Interviewer: A proline stands out at this site, where a loop runs into a helix. It belongs to a YhbY family RNA-binding protein from Erysipelotrichia, possibly a single domain of it, and the binder is a nanobody.

The target sequence is: MLTPQQKKTLKSLASTSKLRYQIGKNDLTPSLILMLDKALVAHELIKIDVMKGCSLPIMEIALDIANDLNAELVHVIGRVIVLYRKNKNNPKIKI

The starting nanobody is: QVQLQESGGGLVQPGGSLRLSCAASGSSFIPNAMGWYRQVPGKERELVATIGILGNTTFADSARGRFTISRGNAKNTVYLQMNNLKPEDTAVYYCWSRFYGSGRQETWGQGTQVTVSS

A model of the two together, with the target as the first chain:
Amino acid sequence: MLTPQQKKTLKSLASTSKLRYQIGKNDLTPSLILMLDKALVAHELIKIDVMKGCSLPIMEIALDIANDLNAELVHVIGRVIVLYRKNKNNPKIKI
Amino acid sequence: QVQLQESGGGLVQPGGSLRLSCAASGSSFIPNAMGWYRQVPGKERELVATIGILGNTTFADSARGRFTISRGNAKNTVYLQMNNLKPEDTAVYYCWSRFYGSGRQETWGQGTQVTVSS
């Protein structure tokens, strides 16, 4: 569980990050989950754009994604979801 | 349409064990998550355990340490191993799945009775 200070630090790091992934019309498929899992292993902190073609409520998608990836939901701004998952074997981000 | 088929319920003495099985069929999609809920008459359906596509699990406090959950290799089946059963575990157990295919969908099985009684 992230502390409020850890979330604040991660929100700041995410605001300048160029790492973006997309959820389109096909929603949160198993193949997308597997790809995002690899992204979290590599980067620990990612941003996911939910495209307008996806009709699902953003918070519903955000909670599903976080659960499916065993990740912390850092922030949701508009249609952008920010996730964090520590790579215990090879940490990238100090928080 | 995804359909869930449960099996493995029944009558067991306190301290006994049961294994529930559930298979998802009727779609080529693999559920993102599968699991089990239970319901005692007059109460709300409550979470027992879930397991996701990555193998990550969630347990209700009442099940933690006594129950285990697993998915089959094809990821369209889920199993709940229930050990050290207590009378308060008596309920209808429902298989549950969440998948994405033409939107977000949750699907429930018809339920299987588990009765723990001496």
């Amino acid at each position: 569980m992230l502390t409020p200070q850890q979330k604040k630090t991660l929100k700041s790091l995410a605001s300048t990050s160029k790492l973006r992934y997309q959820i389109g019309k096909n929603d949160l498929t198993p193949s997308l989950i597997l790809m995002l899992d690899k992204a979290l292993v590599a980067h620990e902190l990612i941003k996911i754009d939910v495209m307008k073609g996806c009709s699902l409520p953003i918070m519903e998608i955000a909670l599903d994604i976080a659960n499916d990836l065993n990740a912390e939901l850092v922030h949701v701004i508009g249609r952008v979801i920010v996730l964090y998952r520590k790579n215990k074997n090879n940490p990238k981000i100090k928080i | 349409q995804v359909q869930l088929q449960e099996s493995g319920g029944g009558l067991v003495q306190p301290g006994g064990s049961l294994r529930l099985s559930c298979a998802a069929s009727g779609s080529s999609f693999i559920p993102n998550a599968m699991g089990w809920y239970r319901q005692v008459p007059g109460k709300e359906r409550e979470l027992v355990a879930t397991i996701g596509i990555l193998g990550n699990t969630t347990f209700a406090d009442s099940a933690r340490g006594r129950f285990t959950i697993s998915r089959g290799n094809a990821k369209n089946t889920v199993y709940l191993q229930m050990n050290n059963l207590k009378p308060e575990d008596t309920a209808v157990y429902y298989c549950w799945s969440r998948f994405y295919g033409s939107g977000r969908q949750e699907t429930w099985g018809q339920g299987t009775q588990v009765t723990v009684s001496s």

What surrounds that proline?

Designer: Near the target's P30 lie the loop residues D27, L28 and T29 and the helical I33, L34 and D37. Another stretch supplies S55 and L56 in a loop, then the acidic E60, D64 and D68 in a helix. Numbering is sequential along each chain, with no antibody scheme. All structures here are computed, and each effect on binding is a judgment from how a model rates the interface, with nothing measured.

Interviewer: How does the candidate with I53V and G103S fare?

Designer: It is far inferior by the score. In the parent sequence, the binder's I53 in CDR2 rests against the target's I33, and the backbone of G103 in CDR3 hydrogen-bonds to the target's D27. The candidate has no reliable pose, so neither mutation can be singled out.

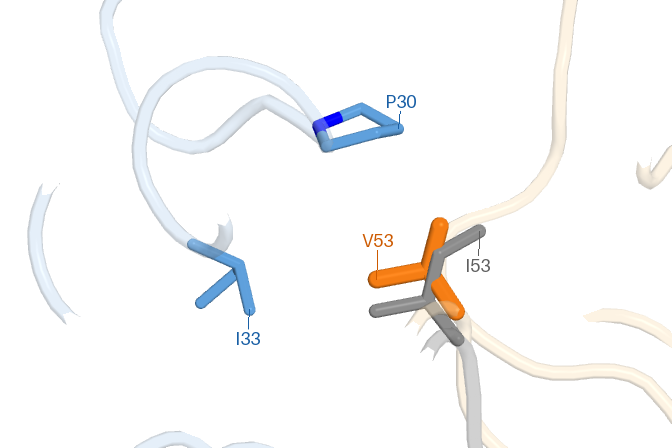
The I53V mutation near the target's P30 and I33, with the old side chain gray, the new one orange and target residues blue. Only one of the repeated predictions is pictured each time, with dashes for its possible hydrogen bonds; some don't hold up in repeat predictions, and the text doesn't count them.

Interviewer: What about N32Y, N56E, R98K and Y100E?

Designer: Together they are expected to hurt badly, and the model cannot place the binder. In the parent sequence, N32 in CDR1 hydrogen-bonds to the target's L28 backbone and D68, and N56 in CDR2 to its N67 backbone. In CDR3, R98 pairs with the target's D64 and D68, while Y100 lies against its D27, L28 and L56 and hydrogen-bonds to D64. Adding glutamates near acidic residues may cause repulsion.

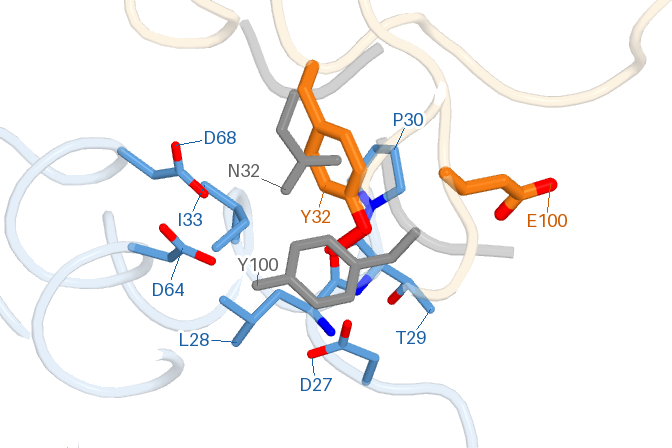
N32Y and Y100E beside target residues including D27, L28, D64 and D68.

Interviewer: And I30D with N56L?

Designer: That pair is predicted to be very harmful. The binder's I30 in CDR1 only grazes the target's P30, and leucine cannot reproduce the N56 side chain's hydrogen bond. That loss may matter, but no dependable pose emerges to show it.

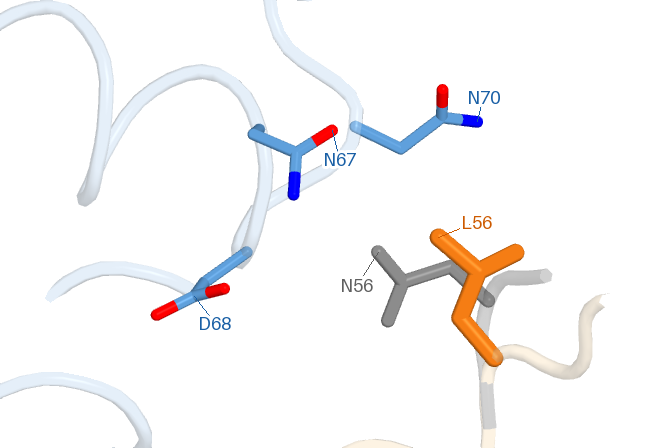
N56L near the target's N67, D68 and N70.

Interviewer: What happens with I30D, P31I, N32I and G52N?

Designer: This set is expected to enhance affinity and becomes the parent sequence. The binder's I32 trades hydrogen bonds for packing against the target's T29 and P30, while D30 and I31 brush that proline. In CDR2, the new N52 hydrogen-bonds to the target's D68 backbone, N56 switches to that backbone too, and L54 gains the target's L34. The binder's R98 loses D64. Nonpolar cover probably suits the proline ring, though no mutation can take sole credit.

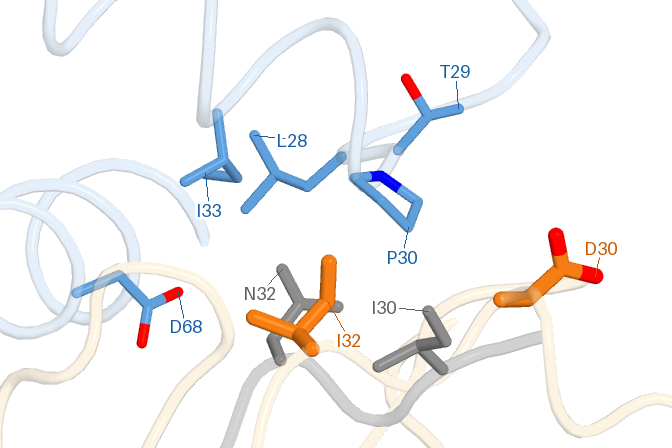
N32I and I30D with the target's L28, T29, P30, I33 and D68.

Interviewer: How about I31M, L54Y, G103D and R104E?

Designer: A large drop in affinity is predicted, with no credible pose. The binder's I31 hardly engages, but L54 nestles among the target's I33, L34, D37 and L69, where tyrosine may be too big. In CDR3, the G103 backbone bonds to the target's S55, and R104 contacts its E60 and pairs with D64. Acids there would plausibly be repelled.

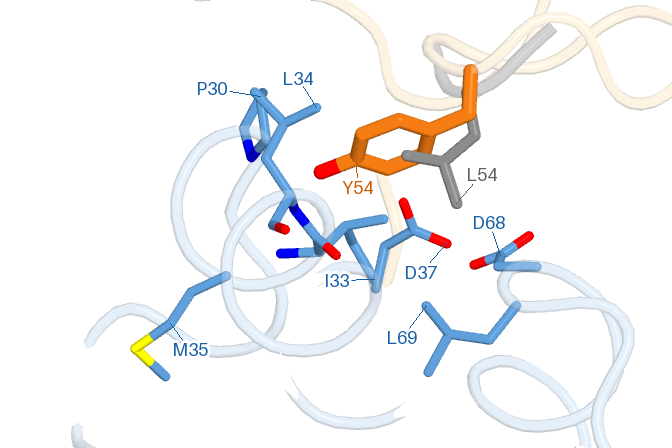
L54Y laid onto the earlier design's pose, near the target's I33, L34, D37 and L69.

Interviewer: What do N56L and S102G do?

Designer: They are superior by the score, and both carry forward. The binder's L56 gives up the bond to the target's D68 backbone and just skims N67, D68 and N70. In CDR3, G102 grazes the target's D27 and S55 as serine did. These contacts don't explain the gain. The parent sequence now holds both I30D and N56L, which fare badly on the starting design, so context evidently matters.

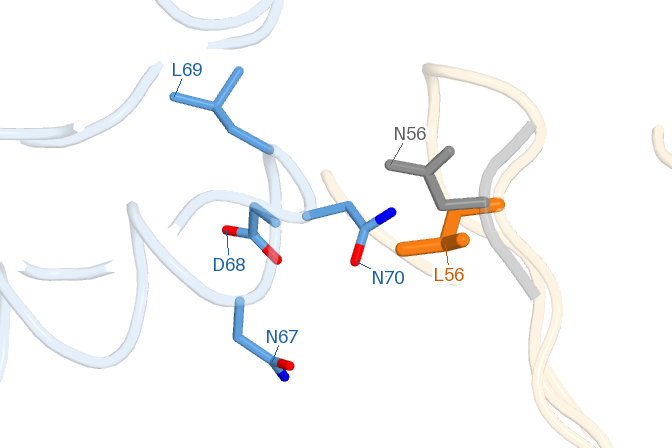
N56L beside the target's N67, D68, L69 and N70.

Interviewer: Suppose the glycines become aromatic, with G102Y and G103F?

Designer: That is expected to reduce affinity sharply. The binder's G103 backbone bonds to the target's D27 and S55 disappear, and the new rings make only glancing contact. Its Y100 leaves the target's L56 and D64 for I33 and D68. I infer that bulk keeps this turn from lying close to the target.

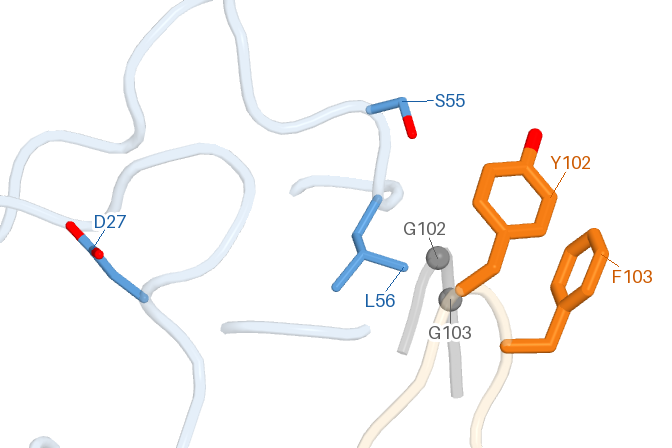
G103F and G102Y near the target's D27, S55 and L56.

Interviewer: And I32V, I53F, R98I and Y100L?

Designer: The candidate is far inferior by the score and finds no trustworthy pose. The binder's I32 and I53 both lean on the target's P30, and the mutations shrink one and enlarge the other. Isoleucine cannot keep the R98 salt bridge to the target's D68, nor leucine the Y100 hydrogen bond to D64. Any of these could contribute.

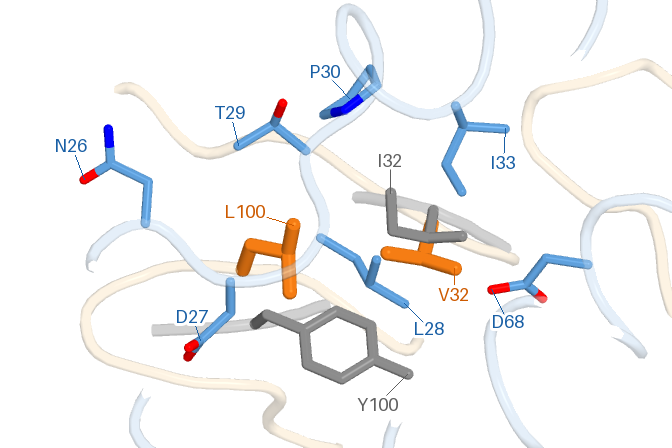
Y100L and I32V laid onto the earlier design's pose, near the target's D27, L28, T29 and P30.

Interviewer: What comes of I32S with G103V?

Designer: They are expected to hurt a great deal. The binder's S32 no longer covers the target's T29 and P30, and V103 lacks the backbone bonds to D27 and S55. Its Y100 moves onto T29 and P30, abandoning the target's L56 and D64. The ring may be filling space that isoleucine vacates.

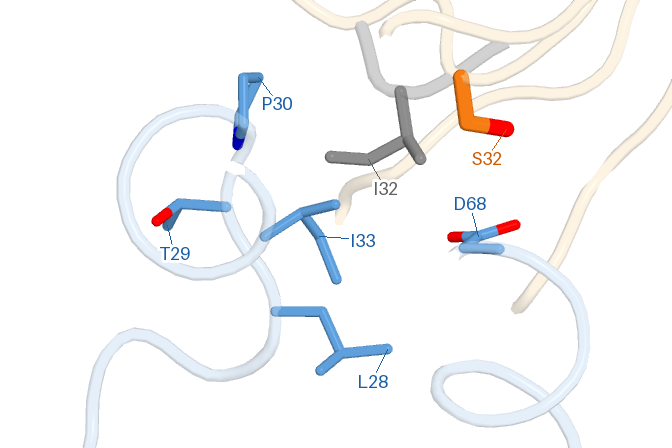
I32S with the target's L28, T29, P30, I33 and D68.

Interviewer: How does R98K with G102E turn out?

Designer: The prediction is strongly harmful. The binder's K98 keeps the salt bridge to the target's D68 and adds D64, but E102 makes no lasting contact and the pose shifts. Its I32 comes off the target's T29 and P30, and Y100 moves there. An extra salt bridge apparently cannot offset the rearrangement.

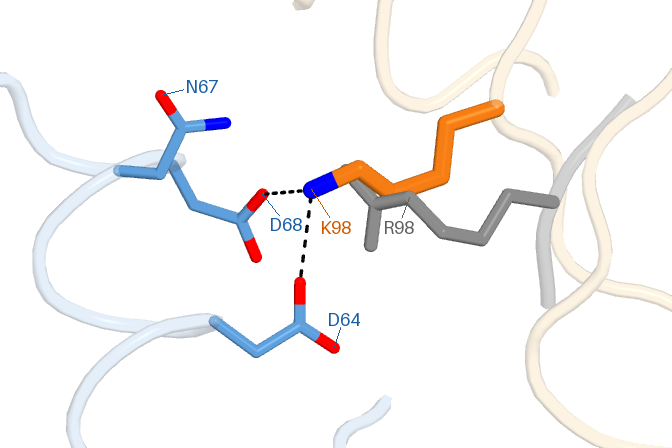
R98K near the target's D64, N67 and D68.

Interviewer: What about I53V with G101N?

Designer: This pair is predicted to be helpful and joins the parent sequence. The binder's V53 sits against the target's P30 and I33 as isoleucine does, and position 101 in CDR3 has no steady contact before or after. Its Y100 loses packing against D64 but keeps the hydrogen bond. The contacts leave the gain unexplained. Valine's acceptability here does cast suspicion on G103S in the earlier pairing, although the background differs.

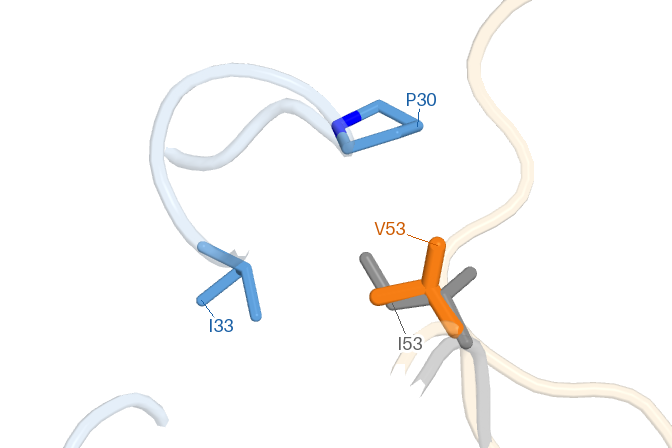
I53V against the target's P30 and I33.

Interviewer: And D30I with Y100W?

Designer: Predicted affinity falls steeply. The binder's position 30 contacts the target's P30 either way. But W100 settles on T29 and P30 instead of the tyrosine's site, the pose shifts, and the binder's I32 and V53 lose the proline. Tryptophan is larger and lacks the hydroxyl, which may be why it sits elsewhere.

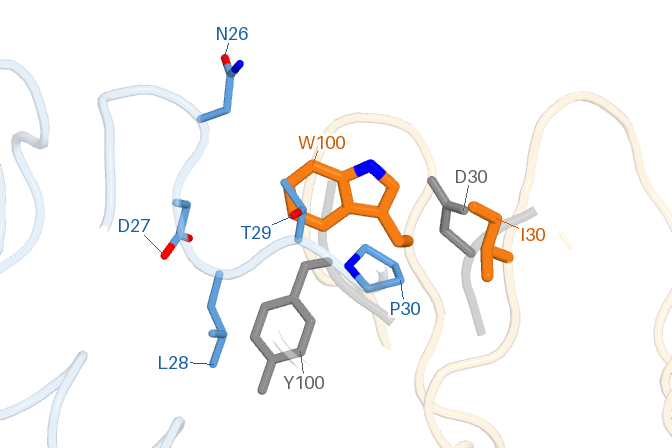
Y100W and D30I near the target's D27, L28, T29 and P30, with the old binder laid onto the new pose.

Interviewer: What do you make of D30H, L54V, L56R and Y100R?

Designer: They are much inferior by the score. The binder's R100 forms salt bridges with the target's D27 and D64 but loses the target's L56. The shorter V54 no longer reaches the target's I33 or L69, H30 merely brushes P30, and R56 lies against N70 like the leucine it replaces. Charge pairing seems a poor exchange for the lost nonpolar contact.

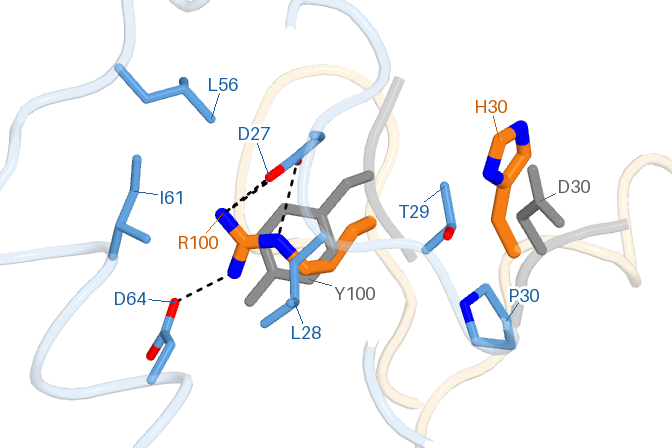
Y100R and D30H with target residues including D27, L28, P30, L56 and D64.

Interviewer: And D30G with Y100K?

Designer: Expect a large reduction in affinity. The binder's K100 only grazes the target's N26, keeping none of the tyrosine's contacts. Its G30 has little hold on the target's P30, V53 slips off that proline, and G103 loses its bond to S55. Positive charge at 100 appears insufficient, even among acids.

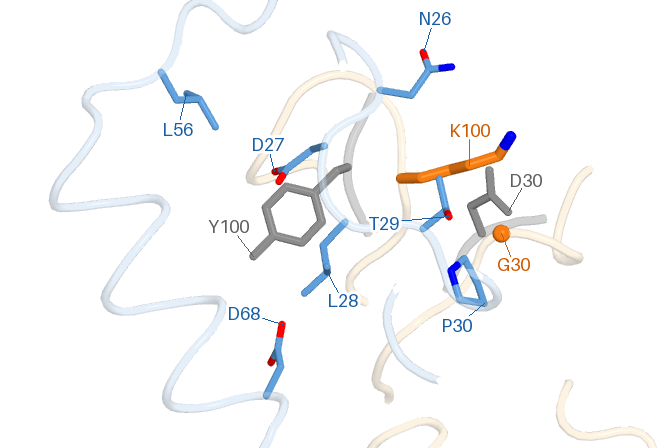
Y100K and D30G near the target's N26, D27, L28, P30 and L56.

Interviewer: How do I32V, V53P, G102I and R104D fare?

Designer: They are predicted to be very harmful, leaving the binder's placement uncertain. The first two alter side chains that flank the target's P30, and proline also constrains the backbone. G102I enlarges a lightly engaged position, while R104D puts an acid where arginine pairs with the target's D64. Repulsion is plausible but not isolated.

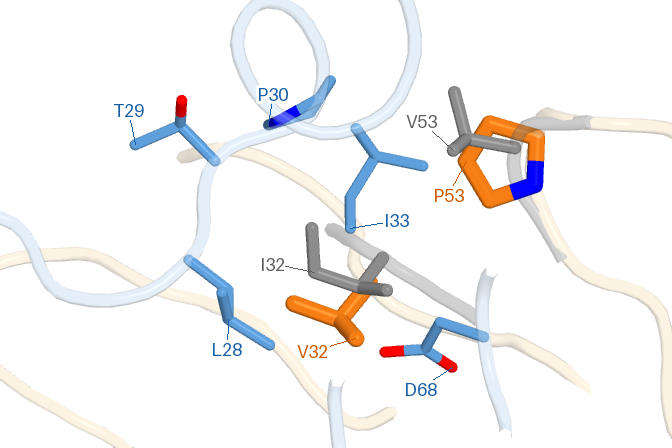
I32V and V53P laid onto the earlier design's pose, near the target's L28, T29, P30 and I33.

Interviewer: What about I32Y, N52K, Y100K and R104N?

Designer: By the score, this candidate is far inferior, with no convincing pose. It replaces the binder's I32 on the target's L28, T29 and P30, N52 at the D68 backbone, and both Y100 and R104 at D64. Disturbing so much of the interface at once obscures the cause.

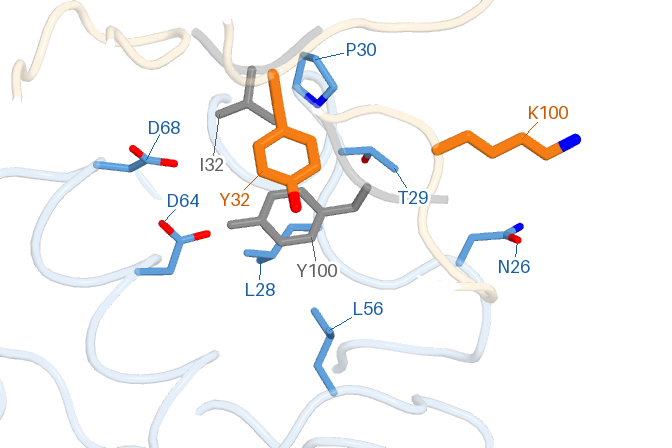
I32Y and Y100K with target residues including L28, T29, P30, L56 and D64.

Interviewer: And N52K with G103H?

Designer: That combination is expected to hurt severely. The binder's K52 swaps the backbone hydrogen bond for a salt bridge with the target's D68, and L54 loses the target's L34. Its H103 just skims the target's L56, while G102 takes over the backbone bonds to D27 and S55. Those bonds alone seem insufficient, perhaps because the loop has to rearrange to make them.

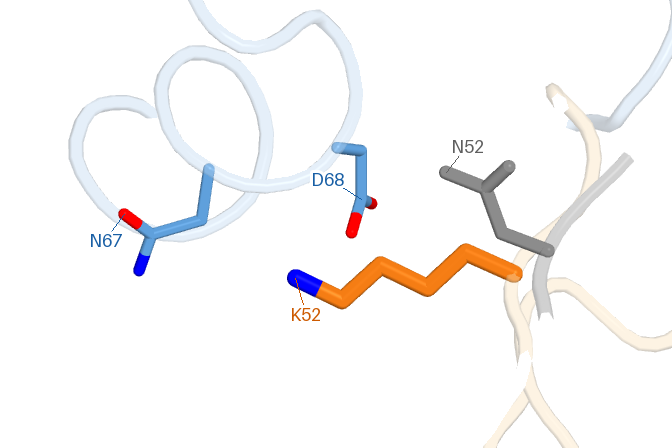
N52K beside the target's N67 and D68.

Interviewer: What happens with L56Y and G102L?

Designer: They are predicted to be harmless, about level with the parent sequence, which stays. The binder's Y56 rests on the target's N70 as leucine does, and L102 still only brushes D27 and S55. Its D30 loses packing against the target's P30 at no evident cost. Both mutated positions can apparently accept some bulk.

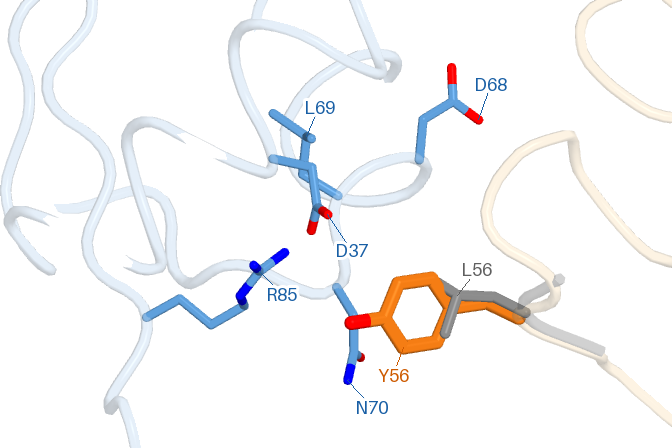
L56Y near the target's D68, L69, N70 and R85.

Interviewer: Which design is best overall?

Designer: It carries I30D, P31I, N32I, G52N, I53V, N56L, G101N and S102G. It is far superior to the start by the score, and its interface is predicted with confidence.

Its sequence is: QVQLQESGGGLVQPGGSLRLSCAASGSSFDIIAMGWYRQVPGKERELVATINVLGLTTFADSARGRFTISRGNAKNTVYLQMNNLKPEDTAVYYCWSRFYNGGRQETWGQGTQVTVSS

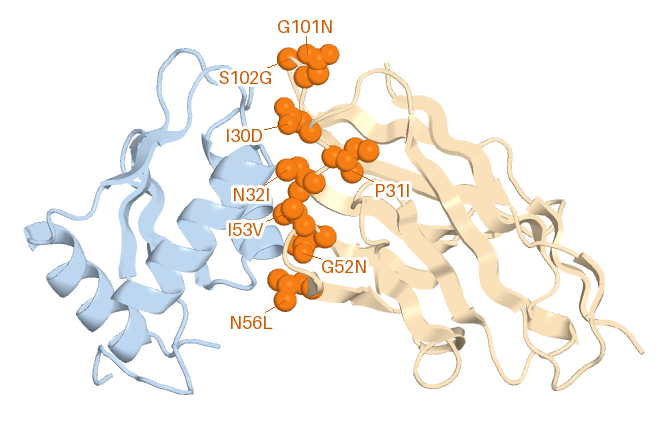
The final complex, with the target pale blue, the binder pale orange and side chains that differ from the start as orange spheres.

Interviewer: So what does this target want from a binder?

Designer: The predictions favor branched nonpolar side chains around the target's P30 and its helix: isoleucine at binder position 32, valine or isoleucine at 53, and leucine at 54 against the target's I33, L34, D37 and L69. They favor asparagine at 52 for the target's D68 backbone, and arginines at 98 and 104 for its D68 and D64.

They also favor tyrosine at 100, whose ring packs on the target's D27, L28 and L56 while it hydrogen-bonds to D64, and glycine at 103, whose backbone reaches D27 and S55. Every candidate replacing either is far inferior by the score, though always with other mutations present. Binder positions 56 and 102 look more permissive, depending on their neighbors. The predictions argue against acids in CDR3, any side chain at 103, and new salt bridges that come at the expense of the existing packing.